The target is a fibronectin type-III domain of mouse Contactin-2.

Target sequence: PPGGVVVRDIGDTTVQLSWSRGFDNHSPIAKYTLQARTPPSGKWKQVRTNPVNIEGNAETAQVLGLMPWMDYEFRVSASNILGTGEPSGPSSRIRTKEA

Starting minibinder sequence: DDFFEDLDEAEERARNRRQFERMRRRLRRLVSRRLVSPRRARVLLRMFEFFQLFFENGEVDAAFVRQFARNFNELANQ

Backbone model:
């Protein structure tokens, strides 16, 4: 799984998420999927990102479509030809800016 | 049990709907009765507009609604 998930550049509806690549388990990582939840007990839901498709060599992406003045945690999953691996641990809790 | 989980989810959605409506009424009172400054009213209205959009799109769960209510109240009470 990817590690070191860090939230940066916190806006009102966007954040920049960064991570370190996990082990590829003998097959190159094809893509990443980002999820968010309301901490600590909300359900994880996939978020819109820029770029829409996050290539396997990426270590950062922008999360879009967040609620202003709202608390979030994020996690990252990597997928290859064999399937999707275990997601990262959650990022630190953050709060988006007011709109 | 999946059956009991389905009932719990339906009850959660109903509670979330009631909380949404309570907050809408509270916002209406705050604005119409001028209980917050015009600046604060504009911020709260924008915040609720986003909330309404998320709610209508099915993008909320109980944790989201509870946290939104807390955050809204913090801002309304400043």
């Amino acid at each position: 799984p990817p590690g070191g998930v860090v939230v940066r550049d916190i806006g009102d509806t966007t954040v920049q998420l960064s991570w370190s690549r996990g082990f590829d388990n003998h097959s190159p990582i094809a893509k990443y999927t980002l999820q968010a939840r309301t901490p600590p007990s909300g359900k994880w839901k996939q978020v819109r990102t820029n770029p829409v498709n996050i290539e396997g060599n990426a270590e950062t992406a922008q999360v879009l479509g967040l609620m202003p003045w709202m608390d979030y945690e994020f996690r990252v999953s990597a997928s290859n030809i064999l399937g999707t691996g275990e997601p990262s641990g959650p990022s630190s809790r953050i709060r988006t800016k007011e709109a | 049990d999946d059956f009991f989980e389905d009932l719990d989810e339906a009850e959660e959605r109903a509670r979330n709907r009631r909380q949404f409506e309570r907050m809408r009424r509270r916002l209406r009172r705050l604005v119409s009765r001028r209980l917050v400054s015009p600046r604060r009213a504009r911020v709260l209205l924008r915040m609720f507009e986003f909330f309404q959009l998320f709610f209508e799109n099915g993008e909320v769960d109980a944790a989201f609604v509870r946290q939104f209510a807390r955050n809204f109240n913090e801002l309304a009470n400043q």

All structures and binding outcomes here are computed, with no experimental measurement behind them.

Round 1 pairs N71M with L75Y, which is predicted to be unfavorable for binding. In the binder's third helix, N71 hydrogen-bonds to target R95 and the backbone of target W69. Methionine keeps only nonpolar contact with them, while Y75 retains leucine's contact with W69 but misses target E98. The lost polar bonds may explain the decline, and the starting sequence remains the working design.

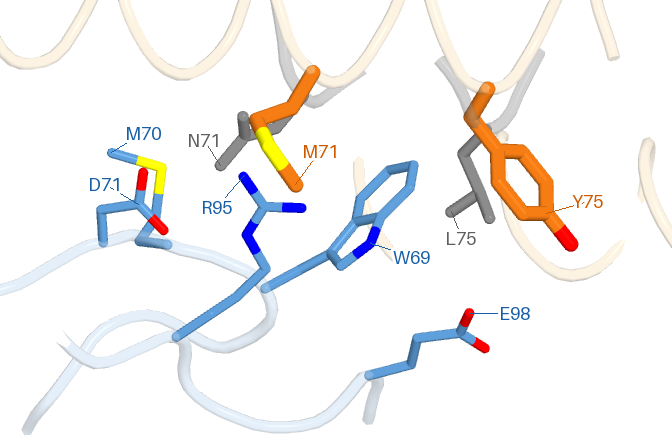
N71M and L75Y near target W69, R95 and E98, with old side chains in gray, new ones in orange and target residues in blue. Each close-up shows one of several predicted models, with close polar atoms joined by dashes; only those that persist from model to model count as bonds in the text.

Under F68Y and N71D, in round 2, the modelled interface becomes much weaker. Binder residue 68 shifts from target M70 to M67. The new aspartate forms a salt bridge with target R95, but its hold on target W69 is gone, as is binder E74's bridge to R95. The charge pair seems to change hands with no net gain.

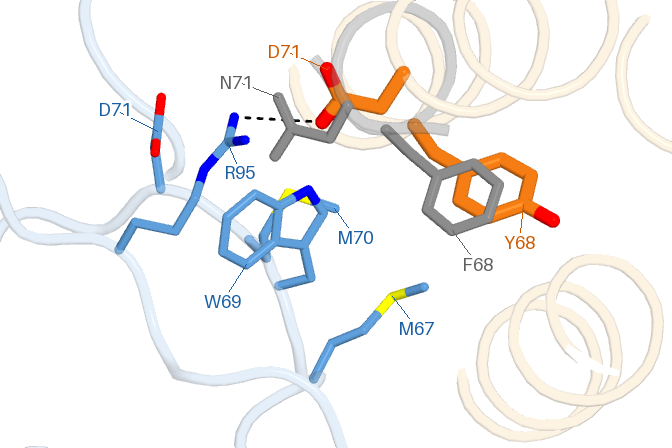
F68Y and N71D beside target M67, W69, M70 and R95.

With F50V and F54T in round 3, the predicted grip on the target loosens sharply. Both sites lie in the binder's second helix. Valine keeps target M67 and P68 but loses T13, and threonine gives up phenylalanine's contacts with target L66 and M67. Smaller side chains probably leave this hydrophobic patch poorly covered.

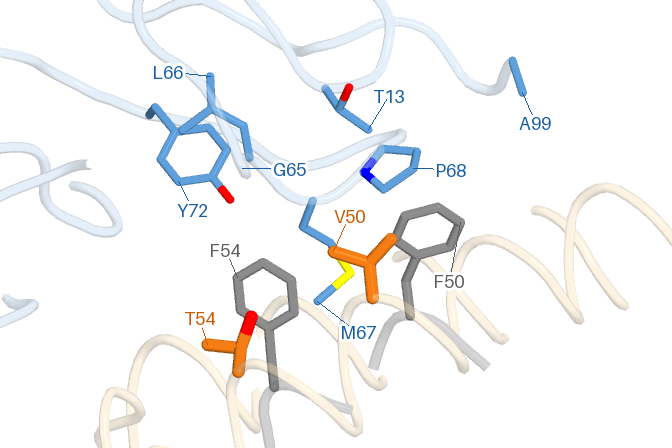
F50V and F54T with target T13, L66, M67 and P68.

Round 4 brings A63D and F64M, and computed affinity falls steeply. Binder A63 rests against target T38, whereas aspartate turns to target G42 and hydrogen-bonds to S41. Binder residue 64 keeps target M67 but loses M70. The new hydrogen bond apparently cannot offset the lost packing, although neither replacement can be blamed alone.

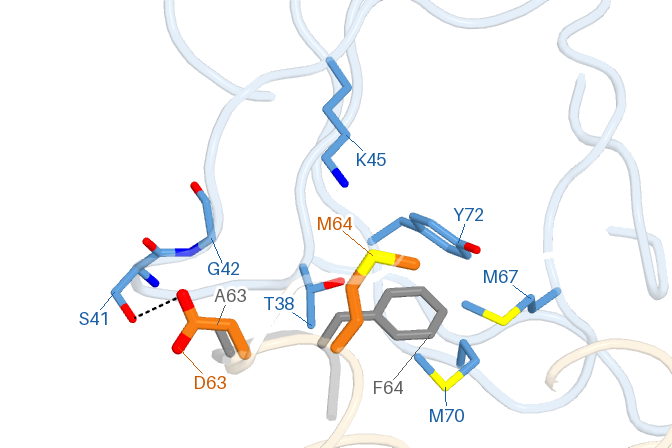
A63D and F64M near target T38, S41, G42, M67 and M70.

In round 5, A63T with N71L is predicted to be highly unfavorable. No reliable bound arrangement emerges, so only the old contacts offer clues. Threonine adds bulk where alanine meets target T38, and leucine's side chain cannot reproduce asparagine's hydrogen bonds to target W69 and R95.

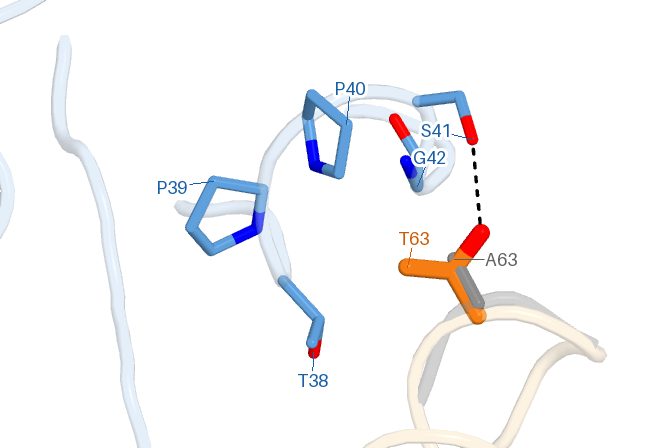
A63T beside target T38, P39, P40, S41 and G42.

Under round 6's R46Y, F64S and R66L, the interface is expected to weaken greatly. Binder R46 lies against target A99, F64 covers target M67 and M70, and R66 only grazes target S41. The variant's placement is uncertain, but exchanging a large ring for a small polar serine plausibly costs hydrophobic contact.

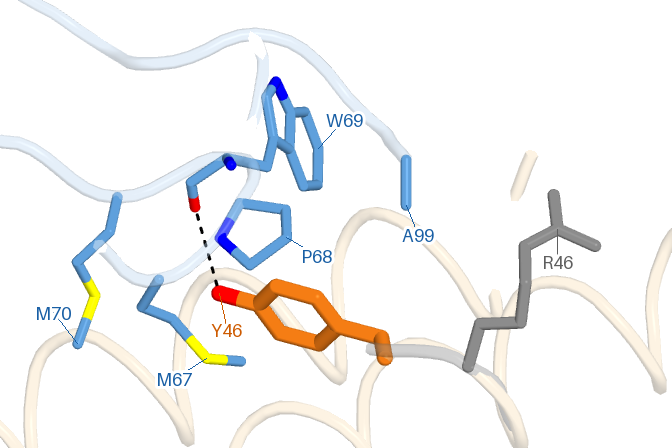
R46Y with target M67, P68, W69, M70 and A99.

Round 7 introduces G58K and L75I, and the modelled grip neither tightens nor loosens. In the binder's loop, residue 58 loses its backbone hydrogen bond to target K45, while isoleucine keeps target W69 but not E98. A backbone hydrogen bond from binder N71 to W69 also disappears. These losses appear tolerable, but the working design stays as it is.

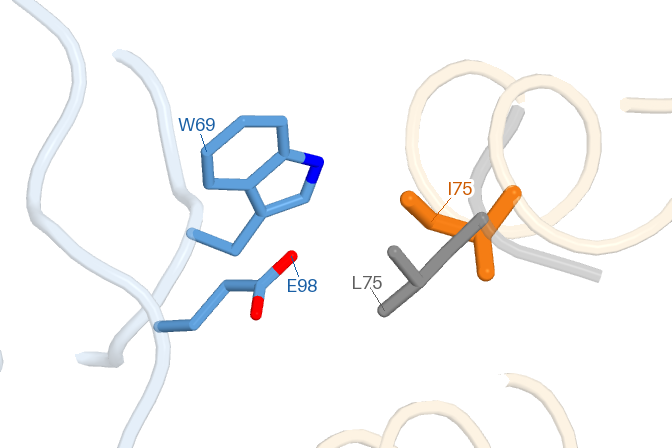
L75I beside target W69 and E98.

With V60Y and A63N in round 8, predicted affinity decreases greatly. Binder loop residue 60 merely brushes target K45 before and after. N63 gains hydrogen bonds to target T38, but binder Q67 loses its bond to target D71. Every larger residue tried at 63 accompanies a steep decline, suggesting that alanine fits best, though none is tested alone.

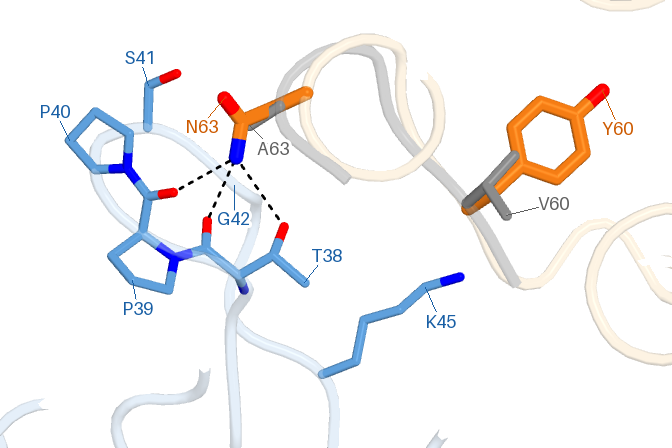
V60Y and A63N near target T38, G42 and K45.

Round 9 combines R46N, F64H and E74Y, a set computed to be very unfavorable for binding. The replacements shorten the side chain against target A99, put a more polar ring by target M67 and M70, and remove the acid paired with target R95. Without a dependable model of the complex, their effects cannot be separated.

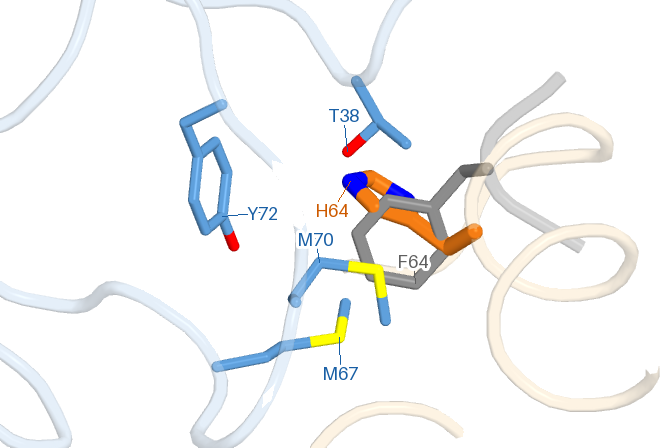
F64H with target T38, M67, M70 and Y72.

Under D1N, M47L and Q67N, in round 10, the predicted interface becomes stronger. The binder's first residue has no lasting target contact in either form. L47 extends methionine's contact with target W69 to M67 and P68. The shorter N67 still packs against target T38, M70 and D71 and hydrogen-bonds to D71, while trading a bond to target R93 for one to the D71 backbone. Either closer fit could contribute, and all three replacements enter the working design.

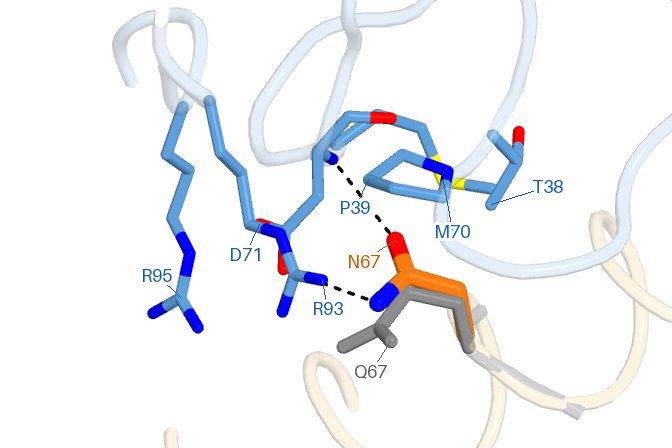
Q67N among target T38, M70, D71 and R93.

The grip of round 11's F51Y, F54L and F68K variant is predicted to loosen drastically. The three binder phenylalanines all border target M67, F51 only lightly, with F54 also reaching L66 and F68 reaching M70. The variant finds no convincing position, perhaps because a smaller side chain and a new charge suit this nonpolar surface poorly.

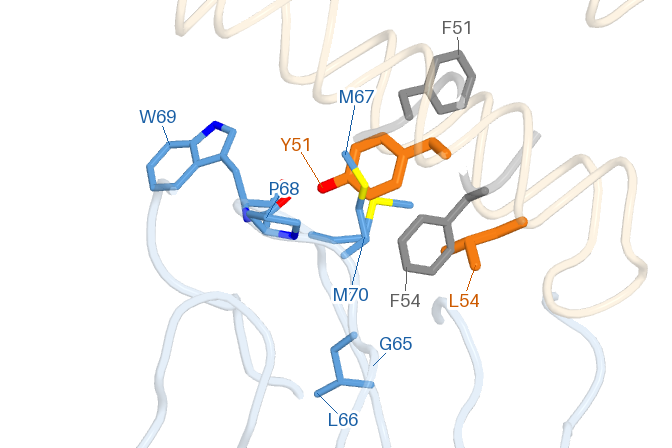
F51Y and F54L laid onto the earlier design's pose, near target L66, M67 and M70.

In round 12, F64H, R70D and Q78E lower the expected affinity. Histidine preserves the packing on target M67 and M70 and adds a hydrogen bond to target T38, while the binder's terminal residue 78 stays out of contact. R70D removes a salt bridge to target D71, a possible cause, although it also removes a positive charge near target R95.

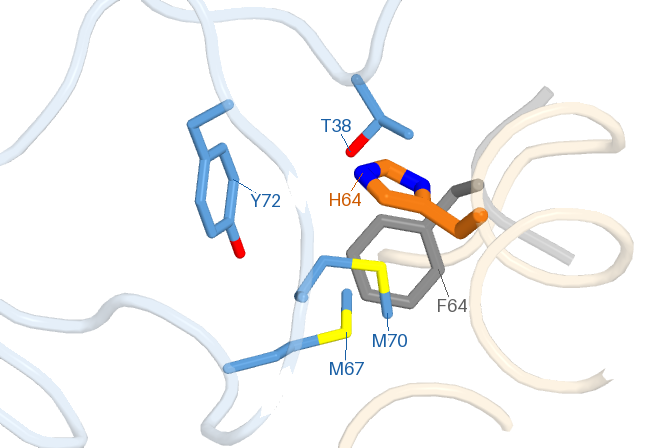
F64H beside target T38, M67, M70 and Y72.

Round 13's G58L and D61S are unfavorable for predicted binding. Binder G58 now only skims target K45, and D61 hydrogen-bonds to the backbone of target K43. Neither new residue holds a contact. The loop may miss aspartate's bond or glycine's flexibility, despite a new backbone bond from binder E59 to K45.

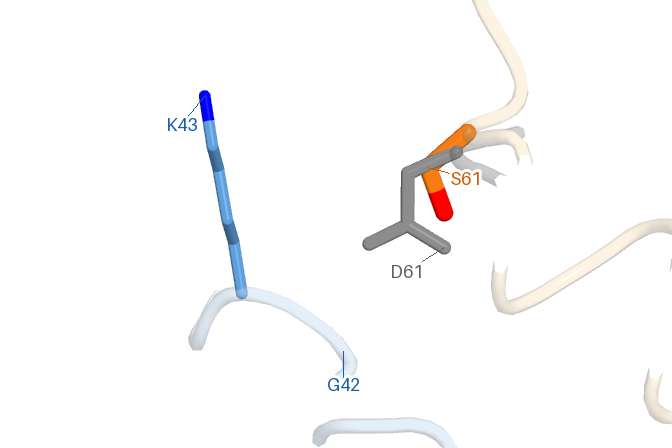
D61S near target G42 and K43.

Under L47A, F50H and N67T, in round 14, the computed interface weakens. Alanine loses target P68 and W69 and scarcely reaches M67, and histidine loses target A99. Threonine preserves asparagine's packing but neither hydrogen bond to target D71. Reduced nonpolar coverage and lost polar bonds probably both matter.

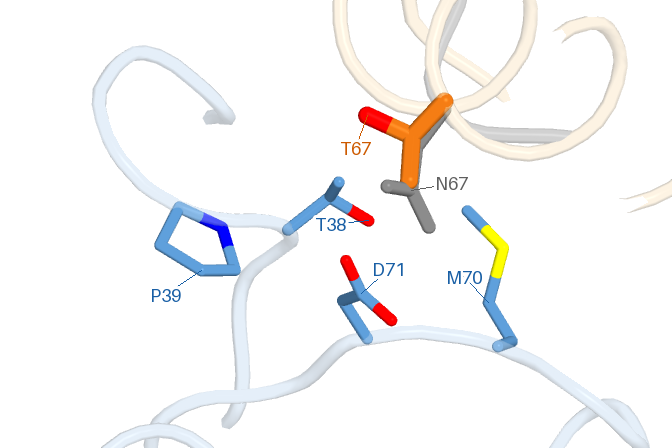
N67T with target T38, P39, M70 and D71.

Round 15 makes F64K and E74Y, and the modelled grip loosens. Lysine keeps target M67 and M70 and adds T38 and Y72, but brings a charge to a largely nonpolar patch. Tyrosine exchanges glutamate's salt bridge to target R95 for packing on target W69. The added packing seems not to compensate for these changes in charge.

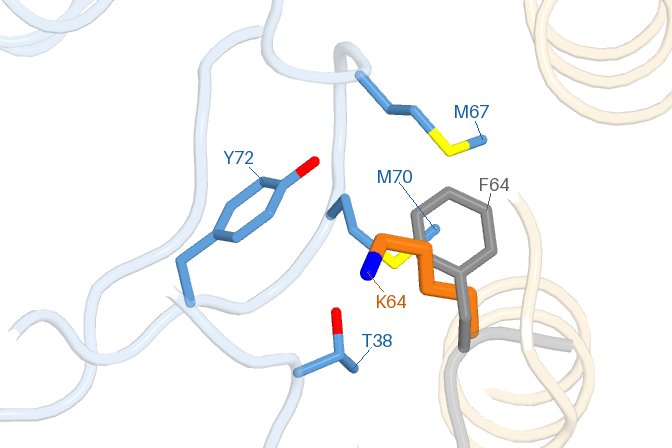
F64K among target T38, M67, M70 and Y72.

With N67L and N71M in round 16, affinity is expected to drop sharply. Between them, the two binder asparagines hydrogen-bond to target W69, D71 and R95. Nonpolar side chains cannot maintain that network, which may be why the variant has no trustworthy bound structure.

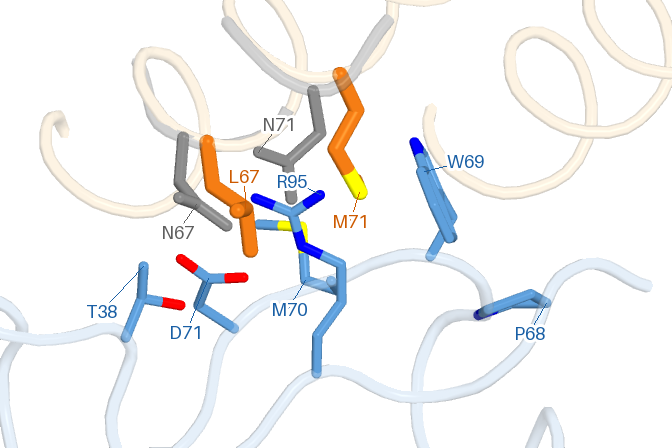
N67L and N71M laid onto the earlier design's pose, near target T38, W69, D71 and R95.

In round 17, F54L, E59M and N71Q are predicted to be strongly unfavorable. Binder E59 has only marginal contact with target K45, whereas leucine removes the ring against target L66 and M67. Glutamine retains an amide, but its extra length may misplace the bonds to target W69, D71 and R95. The complex is too uncertain to confirm this.

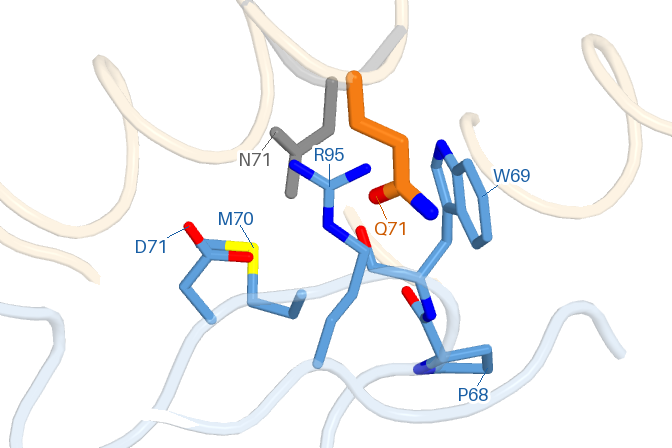
N71Q laid onto the earlier design's pose, beside target W69, D71 and R95.

Under round 18's V43R and F64M, the interface is predicted to become stronger. In the binder's second helix, valine hardly reaches target E98, while the long, positive arginine forms a salt bridge with it. M64 leaves target M67 and M70 for T38, and binder R46 gains a hydrogen bond to the backbone of target A99. The salt bridge is an attractive explanation, but F64M also appears in the much weaker variant of round 4, so its own effect is unresolved. Both replacements join the working design.

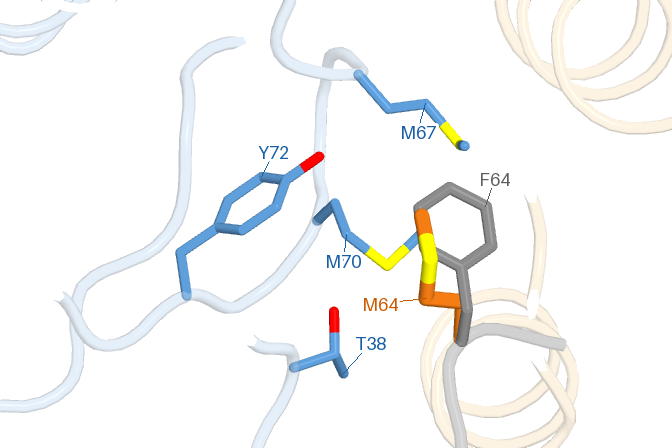
F64M near target T38, M67, M70 and Y72.

With R46V, F50M and N67W in round 19, the computed grip loosens severely, and the binder cannot be placed with confidence. Valine lacks arginine's ability to bond to target A99, and methionine removes the ring against target P68 and A99. Tryptophan may be too bulky for asparagine's site between target T38, M70 and D71.

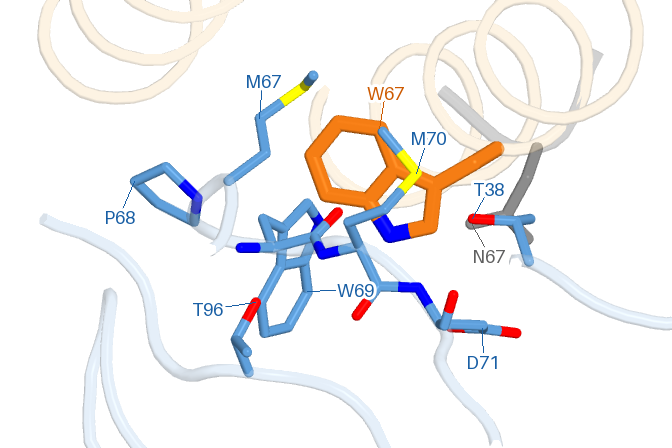
N67W laid onto the earlier design's pose, near target T38, M70 and D71.

The best design overall is that of round 18, carrying D1N, V43R, M47L, F64M and Q67N. Its interface is modelled with confidence, and it is predicted to bind far better than the starting design.

Final sequence: NDFFEDLDEAEERARNRRQFERMRRRLRRLVSRRLVSPRRARRLLRLFEFFQLFFENGEVDAAMVRNFARNFNELANQ

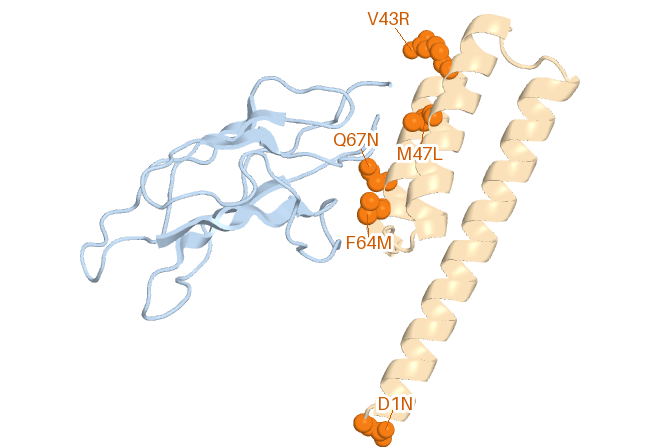
The whole final complex, with the target in pale blue, the binder in pale orange and side chains that differ from the start as orange spheres.

The predictions favor a binder that covers the target's hydrophobic loop from L66 to M70 and anchors itself with polar bonds around it, though replacements made together leave individual contributions uncertain. The cover comes from phenylalanines at binder positions 50, 51, 54 and 68 and leucine at 47, with methionine at 64 against target T38. Short amides suit binder positions 67 and 71, where asparagines bond to target W69, D71 and R95. At the edges, the models favor binder R43 opposite target E98, E74 opposite R95, R46 at A99 and D61 at the K43 backbone.

They disfavor shrinking the hydrophobic cover or adding charge to it, enlarging binder A63, replacing N71 even with a close relative, and giving up the hydrogen bonds of N67. Extra contacts elsewhere seldom appear to repay such losses.